# Mutating a minibinder along the strands of CsgC

A tryptophan sits in a loop at one end of a binding site otherwise made mostly of strands. The site belongs to the curli assembly protein CsgC of Salmonella arizonae, here the target of a 94-residue minibinder.

Target sequence: ALSNQITFITTQQGDIYTVIPQVILSEPCVCQVQILSVRNGTWGQSHTQQKQTLSLPANQPIELSRLSVNISSEDSVKIILTVSNGQSLHLSQQWPSSAR

Starting binder: SKVEVKKELKKKGGAILRIKIVIEPDKIRVKIIVEGMSEGDEVKVEIKIKNNKTKEEYILKLILKVDKKNYPDFFYQDIPQPGIKPEDYEIEIN

Computed backbone of the complex, before any changes:
Amino acid sequence: ALSNQITFITTQQGDIYTVIPQVILSEPCVCQVQILSVRNGTWGQSHTQQKQTLSLPANQPIELSRLSVNISSEDSVKIILTVSNGQSLHLSQQWPSSAR
Amino acid sequence: SKVEVKKELKKKGGAILRIKIVIEPDKIRVKIIVEGMSEGDEVKVEIKIKNNKTKEEYILKLILKVDKKNYPDFFYQDIPQPGIKPEDYEIEIN
Repeated sequence: ALSNQITFITTQQGDIYTVIPQVILSEPCVCQVQILSVRNGTWGQSHTQQKQTLSLPANQPIELSRLSVNISSEDSVKIILTVSNGQSLHLSQQWPSSAR
Repeated sequence: SKVEVKKELKKKGGAILRIKIVIEPDKIRVKIIVEGMSEGDEVKVEIKIKNNKTKEEYILKLILKVDKKNYPDFFYQDIPQPGIKPEDYEIEIN
């Protein structure tokens, strides 16, 4: 069995980044999934919040969403994925990864 | 089969949101286009997509605040949903 983890697959074409959050669970889960996105630029700010309940199988990567964003050198973007079953399972990870 | 919903919302200050939601057997696609924002404007939209059989619910909230008119004018998201029946879904846009 694989350990629980969140990964972000990213691709870029020009200034457009496509971000694909994925999760791998060691056991099946009916889980709450939340994706928060904050983007700041010279133009202003945007926020998105996505919530859903998903029945997730174990031991395989599951694509949770595909998000396309236009990131210029002056913009900042943060995406936070949270996966929880309301009990012992709580996973959270951000993109881009912050090494602080 | 697929289900397609298009909706236009006129917001305070004259901004227009054009929303297109497509539900296909393997995915839900959401596209939001925002036009007519003025400096200092803020728009909010909430989209709820509910499967009436499974009771699963997808909620998307977007808040856009604009300080300059050169703002991002769309949001695009695909949500994989293997094995769904598009006709089972109900969509609410506020």

Every structure and binding verdict here is computed, not measured. Each mutant is built on and compared with the baseline, the best design so far, and its mutations carry forward only if it becomes the new baseline. Residues belong to the binder unless marked as the target's.

At the start, binder strand 5 pairs with the target's Q45 to K51, strand 6 runs beside target R66, and the loop between them meets target W43.

## V to K at position 66, Q to F at 81, I to L at 84

Does this mutant at least match the baseline? No, it is predicted to fall short. In the loop after strand 6, F81 rests against target Q52 and L54, which glutamine only grazes. K66 still just brushes target W43, and position 84 makes no lasting contact. Meanwhile I59 and K61 lose their backbone hydrogen bonds to the target, which may outweigh the new packing.

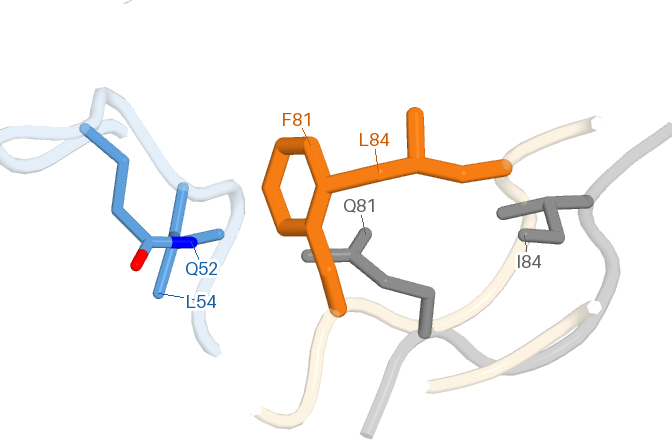
Q to F at position 81 and I to L at 84, with old side chains gray, new ones orange, and target Q52 and L54 blue. These views use one predicted model apiece and draw its polar contacts as dashes; the discussion ignores those that don't recur across predictions.

## L to Y at position 60, K to Y at 68, Y to F at 71

Do these mutations strengthen binding? No, predicted binding weakens sharply. Y60 lies closer against target Q50 than leucine does, and F71 stays on target W43. However, Y68 loses lysine's backbone bond to that tryptophan, and L64 and P72 come away from it too. A loosened hold on the target loop is a plausible cause.

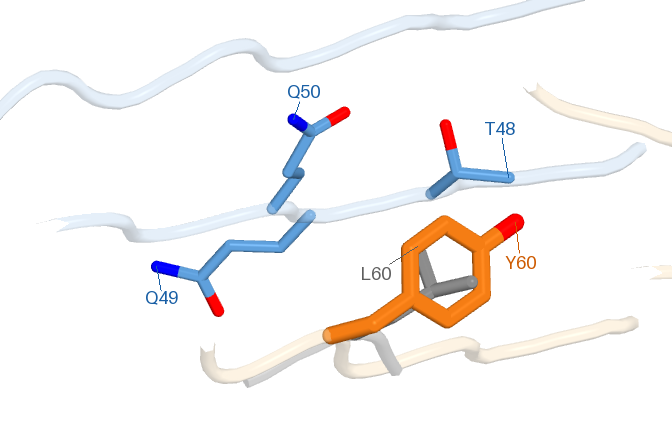
L to Y at position 60, with target T48, Q49 and Q50.

## E to R at position 56, L to F at 60, P to Y at 72

What happens to binding in this mutant? It is predicted to drop. R56 and F60 replace glancing contacts with packing on target Q52 and T48, respectively, while Y72 keeps proline's contact with target W43 but not with target R39. The pose shifts and strand 5 slips by two residues, suggesting that the original pairing fits better.

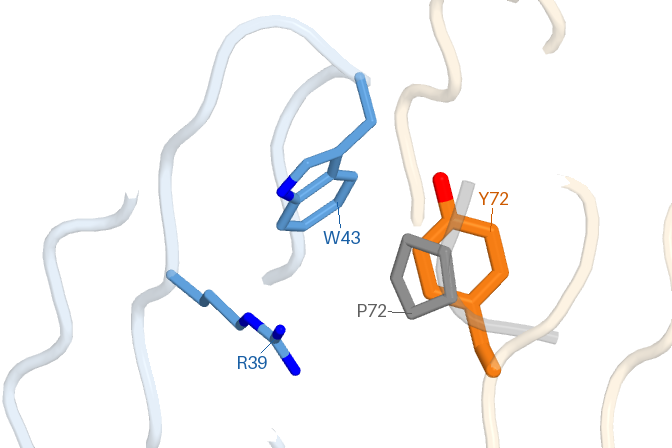
P to Y at position 72, with target R39 and W43.

## L to I at position 62, V to I at 66

Does this mutant retain less affinity than the baseline? No, its predicted affinity is about the same. I62 covers target T48 as leucine does, and the larger I66 reaches target W43. That gain may be offset as Y71 leaves the tryptophan and Q77 loses hydrogen bonds.

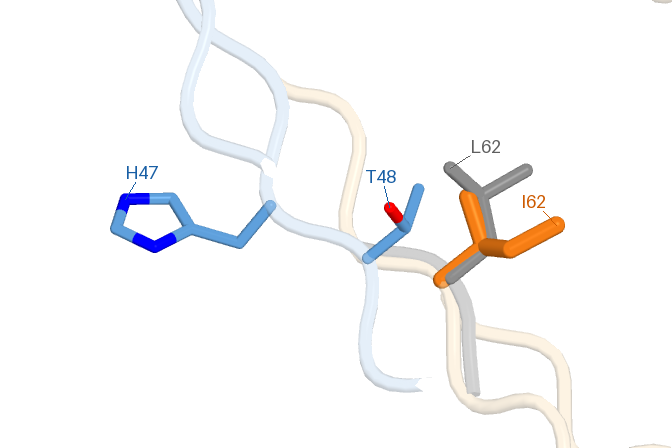
L to I at position 62, with target H47 and T48.

## L to Q at position 60, P to K at 80

Is this mutant at least as good as the baseline? Yes, the prediction puts them roughly level. Q60 settles against target Q50, and K80 turns proline's packing on target E63 into a salt bridge. Such charge pairs often add little when exposed, because water competes for them.

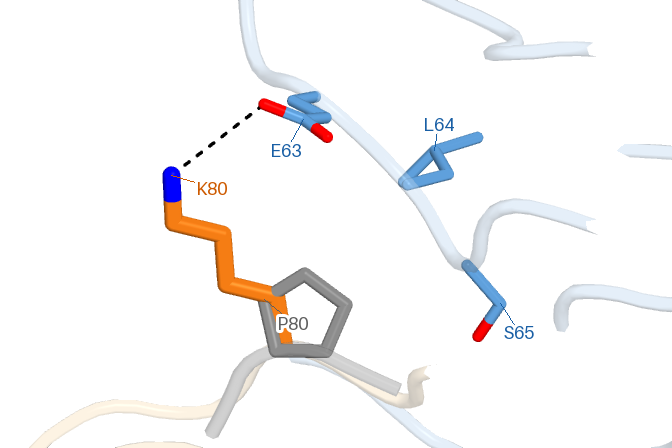
P to K at position 80, with target E63, L64 and S65.

## F to Y at position 74, Y to K at 76, D to E at 78

Do these mutations bring stronger binding? Yes, predicted binding improves, and this mutant becomes the baseline. Y74 lies against target I16 and S68, whereas phenylalanine has no stable contact. K76 trades packing on target S68 for a backbone hydrogen bond, and E78 holds target R66 as aspartate does. Strand 6 seems better seated, though no single mutation can take the credit.

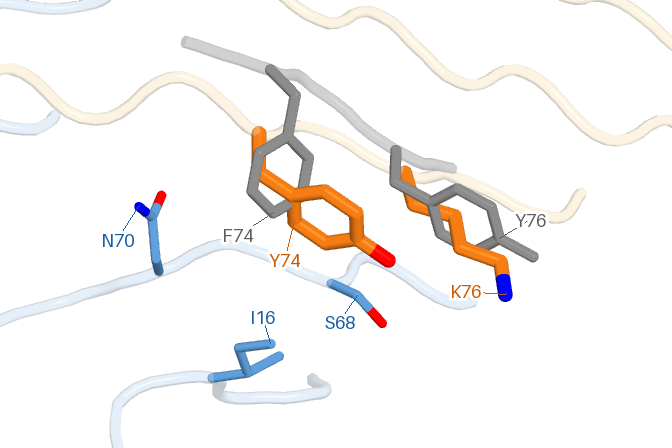
F to Y at position 74 and Y to K at 76, with target I16, S68 and N70.

## K to M at position 68, D to S at 73, Y to L at 74

How does binding respond here? It is expected to stay put. M68 adds packing on target T42, and S73 gains a hydrogen bond to target R39. L74 keeps target I16 but exchanges target S68 for packing and backbone bonding with target N70. The contacts do not explain why these additions bring no gain.

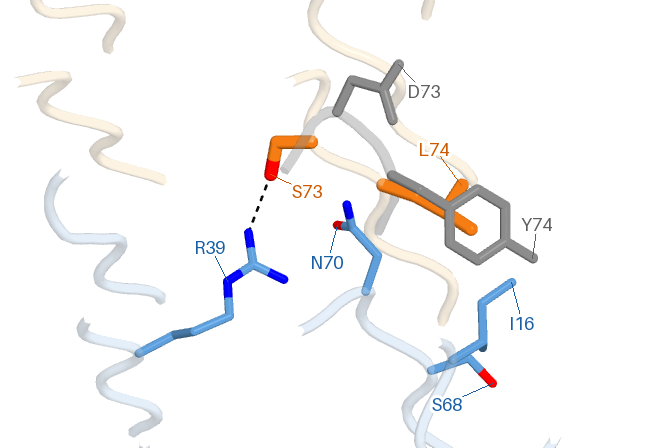
Y to L at position 74 and D to S at 73, with target I16, R39, S68 and N70.

## L to T at position 62, I to N at 63, P to H at 80

Does this mutant lose affinity? Yes, it is predicted to retain far less. T62 swaps leucine's packing on target T48 for a hydrogen bond to the target's H47 backbone. N63 keeps its pairing and H80 engages target R66, but I59 and K68 lose backbone bonds. Removing nonpolar bulk from the middle of strand 5 may unsettle its whole length.

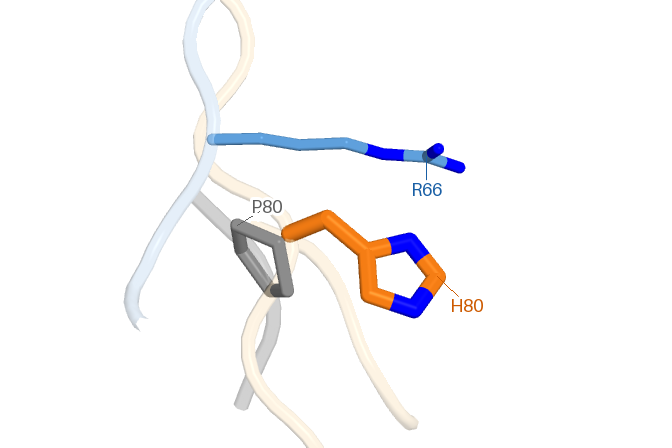
P to H at position 80, with target R66 and the old binder overlaid on the new pose.

## I to E at position 63, Q to S at 77, P to L at 80

Does this mutant clear the bar set by the baseline? Yes, it roughly matches it in the model. E63 keeps the backbone bond to target H47, and L80 takes over proline's contact with target E63. S77 gives up target L67 but still hydrogen-bonds to target Q50 and S65, so a small polar residue seems sufficient.

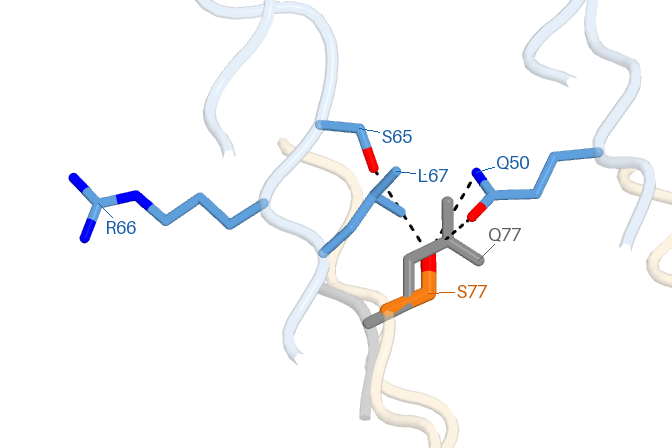
Q to S at position 77, with target Q50, S65, R66 and L67.

## K to H at position 61, I to Y at 63, F to L at 75

Does stronger binding result from these mutations? No, the prediction is that it probably weakens. H61 and Y63 preserve their backbone pairing, and Y63 adds packing on target Q45 and H47. But where F75 covers target T48, L67 and V69, leucine only skims the threonine, and neighboring K76 loses its backbone bond. Leucine may be too small for this largely nonpolar patch.

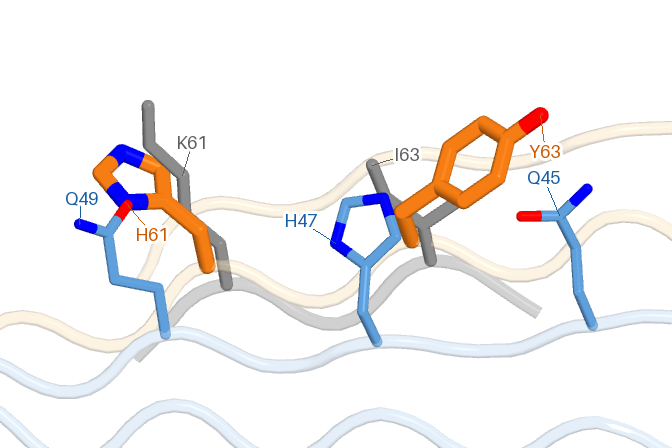
I to Y at position 63 and K to H at 61, with target Q45, H47 and Q49.

## E to M at position 57, K to T at 65, Y to Q at 74

What becomes of binding in this mutant? Modelled binding probably goes down. Position 57 remains marginal, and T65 keeps the backbone bond to target Q45. Q74 bonds to target R39 through its backbone but abandons tyrosine's packing on target I16 and S68, the likeliest cost.

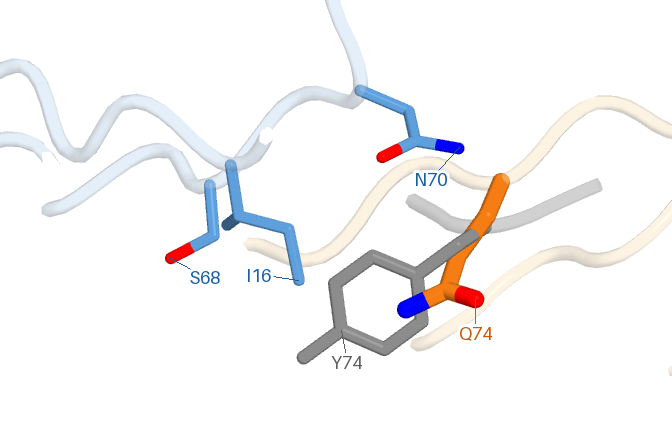
Y to Q at position 74, with target I16, S68 and N70.

## L to Q at position 62, K to L at 65, E to Q at 78

Is affinity lower than the baseline's? Yes, computed affinity falls. L65 and Q78 preserve the old contacts, and Q78 adds a backbone bond to target S65. Q62 leaves target T48 to hydrogen-bond with target S46. As with threonine here, a polar bond seems a poor substitute for leucine's packing.

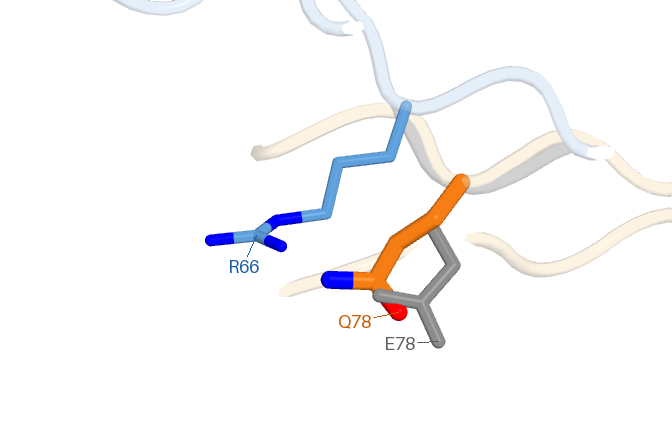
E to Q at position 78, with target R66.

## E to D at position 78, Q to L at 81

Can this mutant equal the baseline? Yes, it is predicted to do about as well. The shorter D78 stops packing against target R66 but keeps the backbone bond, which may matter more. L81, like glutamine, hardly reaches target Q52 and L54.

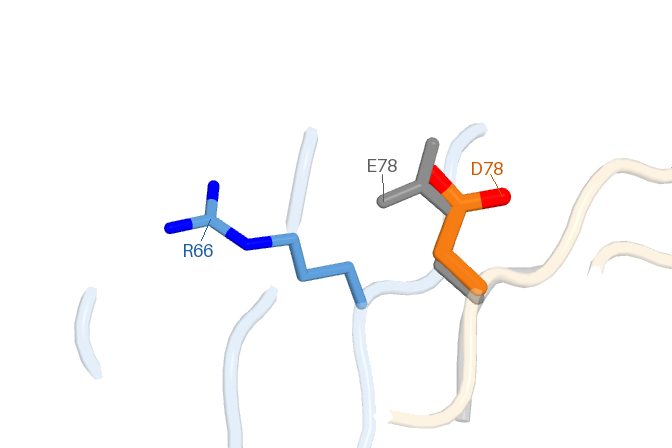
E to D at position 78, with target R66.

## I to K at position 63, K to E at 76

Do these mutations tighten binding? Yes, slightly, according to the prediction, and this mutant becomes the baseline. Position 63 still pairs with the backbone of target H47, and position 76 with that of target S68. The charges change, but these unaltered contacts do not explain the gain.

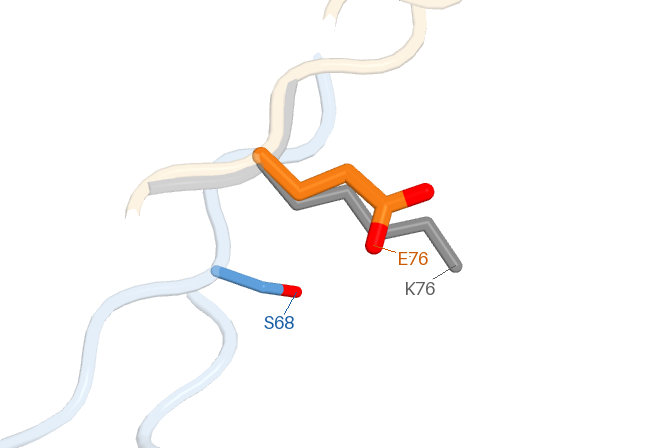
K to E at position 76, with target S68.

## K to T at position 63, E to H at 76, I to S at 79

What happens to binding here? It is predicted to rise, making this mutant the baseline. T63 and H76 keep their pairing, and threonine, which generally favors strands, adds a backbone bond to target S46. S79 hydrogen-bonds to target S65, which isoleucine only brushes, and P80 gains a backbone bond to target Q52. Serine may suit these polar surroundings, though its effect is not isolated.

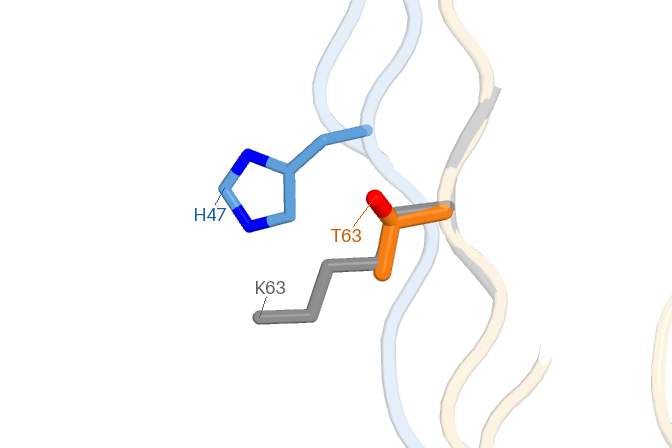
K to T at position 63, with target H47.

## T to I at position 63, F to Q at 75, Q to T at 77

Does this mutant hold less affinity than the baseline? Yes, it is predicted to hold less, and it adopts a different pose. Q75 and T77 pair with target Q49 and H47, formerly partners of strand 5, while I63 moves to target S65 and R66. Earlier baselines accommodate I63, so losing the F75 ring is a likelier cause.

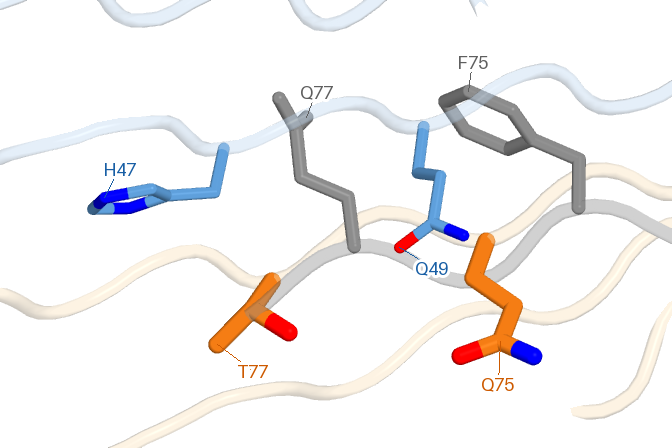
Q to T at position 77 and F to Q at 75, with target H47 and Q49 and the old binder overlaid on the new pose.

## D to F at position 73, Q to T at 77

Does this mutant measure up to the baseline? Yes, predicted binding is about equal. F73 trades a hydrogen bond to target N70 for packing on target R39 and S46. T77 keeps glutamine's bond to target Q50 and reaches the target's R66 backbone. Its tolerance here further implicates position 75 in the previous result.

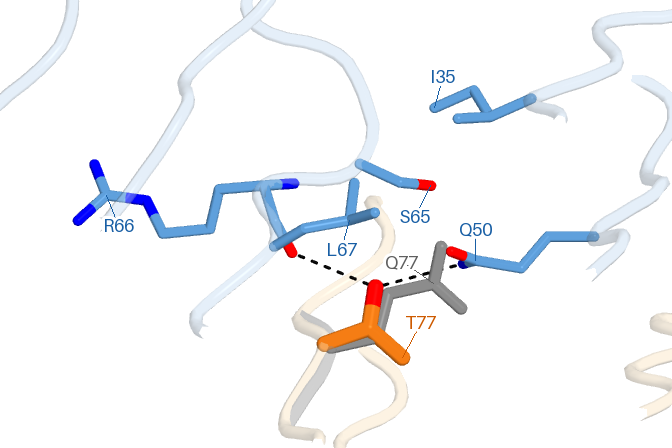
Q to T at position 77, with target I35, Q50, S65, R66 and L67.

## T to I at position 63, P to Y at 72, P to T at 80

Is binding stronger with these mutations? No, it weakens in the model. Y72 loses target R39, T80 loses proline's packing on target L54 and L64, and the pose shifts so that I63 pairs with target Q45 instead of target H47. Both mutants carrying Y72 slip, hinting that a rigid proline helps align the strands.

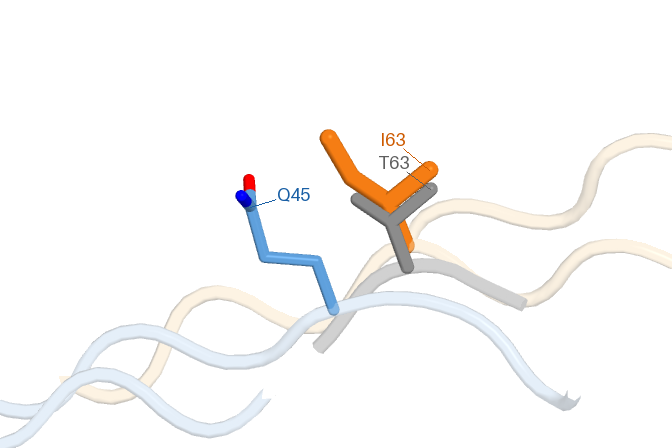
T to I at position 63, with target Q45 and the old binder overlaid on the new pose.

## Q to S at position 77, E to D at 78, S to I at 79

Does this mutant give up affinity? No, it is expected to retain about the same. S77 keeps the hydrogen bond to target Q50, while I79 loses serine's bond to target S65. D78 holds target R66 without sitting near the like charge of target E63, which may compensate.

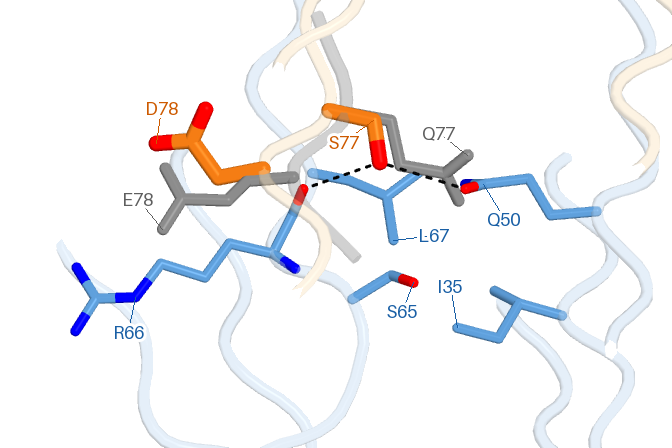
Q to S at position 77 and E to D at 78, with target I35, Q50, S65, R66 and L67.

## The resulting design

The best design overall carries T63, Y74, H76, E78 and S79. It is predicted to bind far better than the start, with a confidently modelled interface.

Final binder: SKVEVKKELKKKGGAILRIKIVIEPDKIRVKIIVEGMSEGDEVKVEIKIKNNKTKEEYILKLTLKVDKKNYPDYFHQESPQPGIKPEDYEIEIN

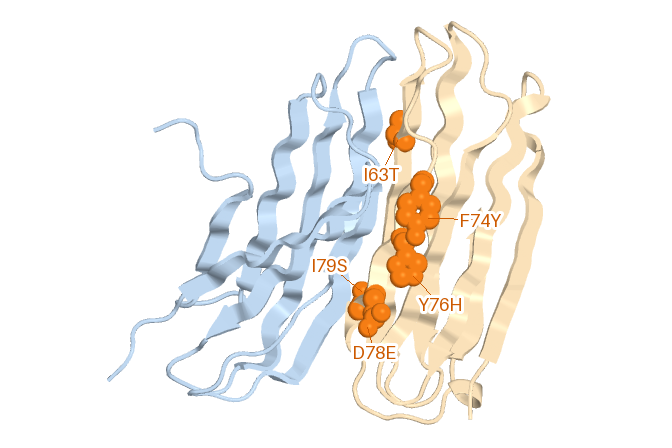
The final complex, with the target pale blue, the binder pale orange, and side chains that differ from the start as orange spheres.

## What does CsgC want from a binder?

The predictions favor backbone pairing along both target strands. Binder positions 59, 61, 63 and 65 pair with target K51, Q49, H47 and Q45, while 76 and 78 pair with target S68 and R66. Positions 63 and 76 accept varied side chains, including either charge.

Packing positions appear more selective, although this is inferred from mutations made in combination. The favored designs have leucine or isoleucine at 62 against target T48, phenylalanine at 75 over target T48, L67 and V69, and tyrosine or leucine at 74 against target I16. Their loop, with proline at 72, stays close around target W43. At 77, glutamine, serine or threonine can supply the hydrogen bond to target Q50.

The predictions argue against polar residues at 62, smaller ones at 75, tyrosine at 72 and probably glutamine at 74. They also give little reward for extra contacts that come with slipped strand pairing or a loosened hold on the target's tryptophan.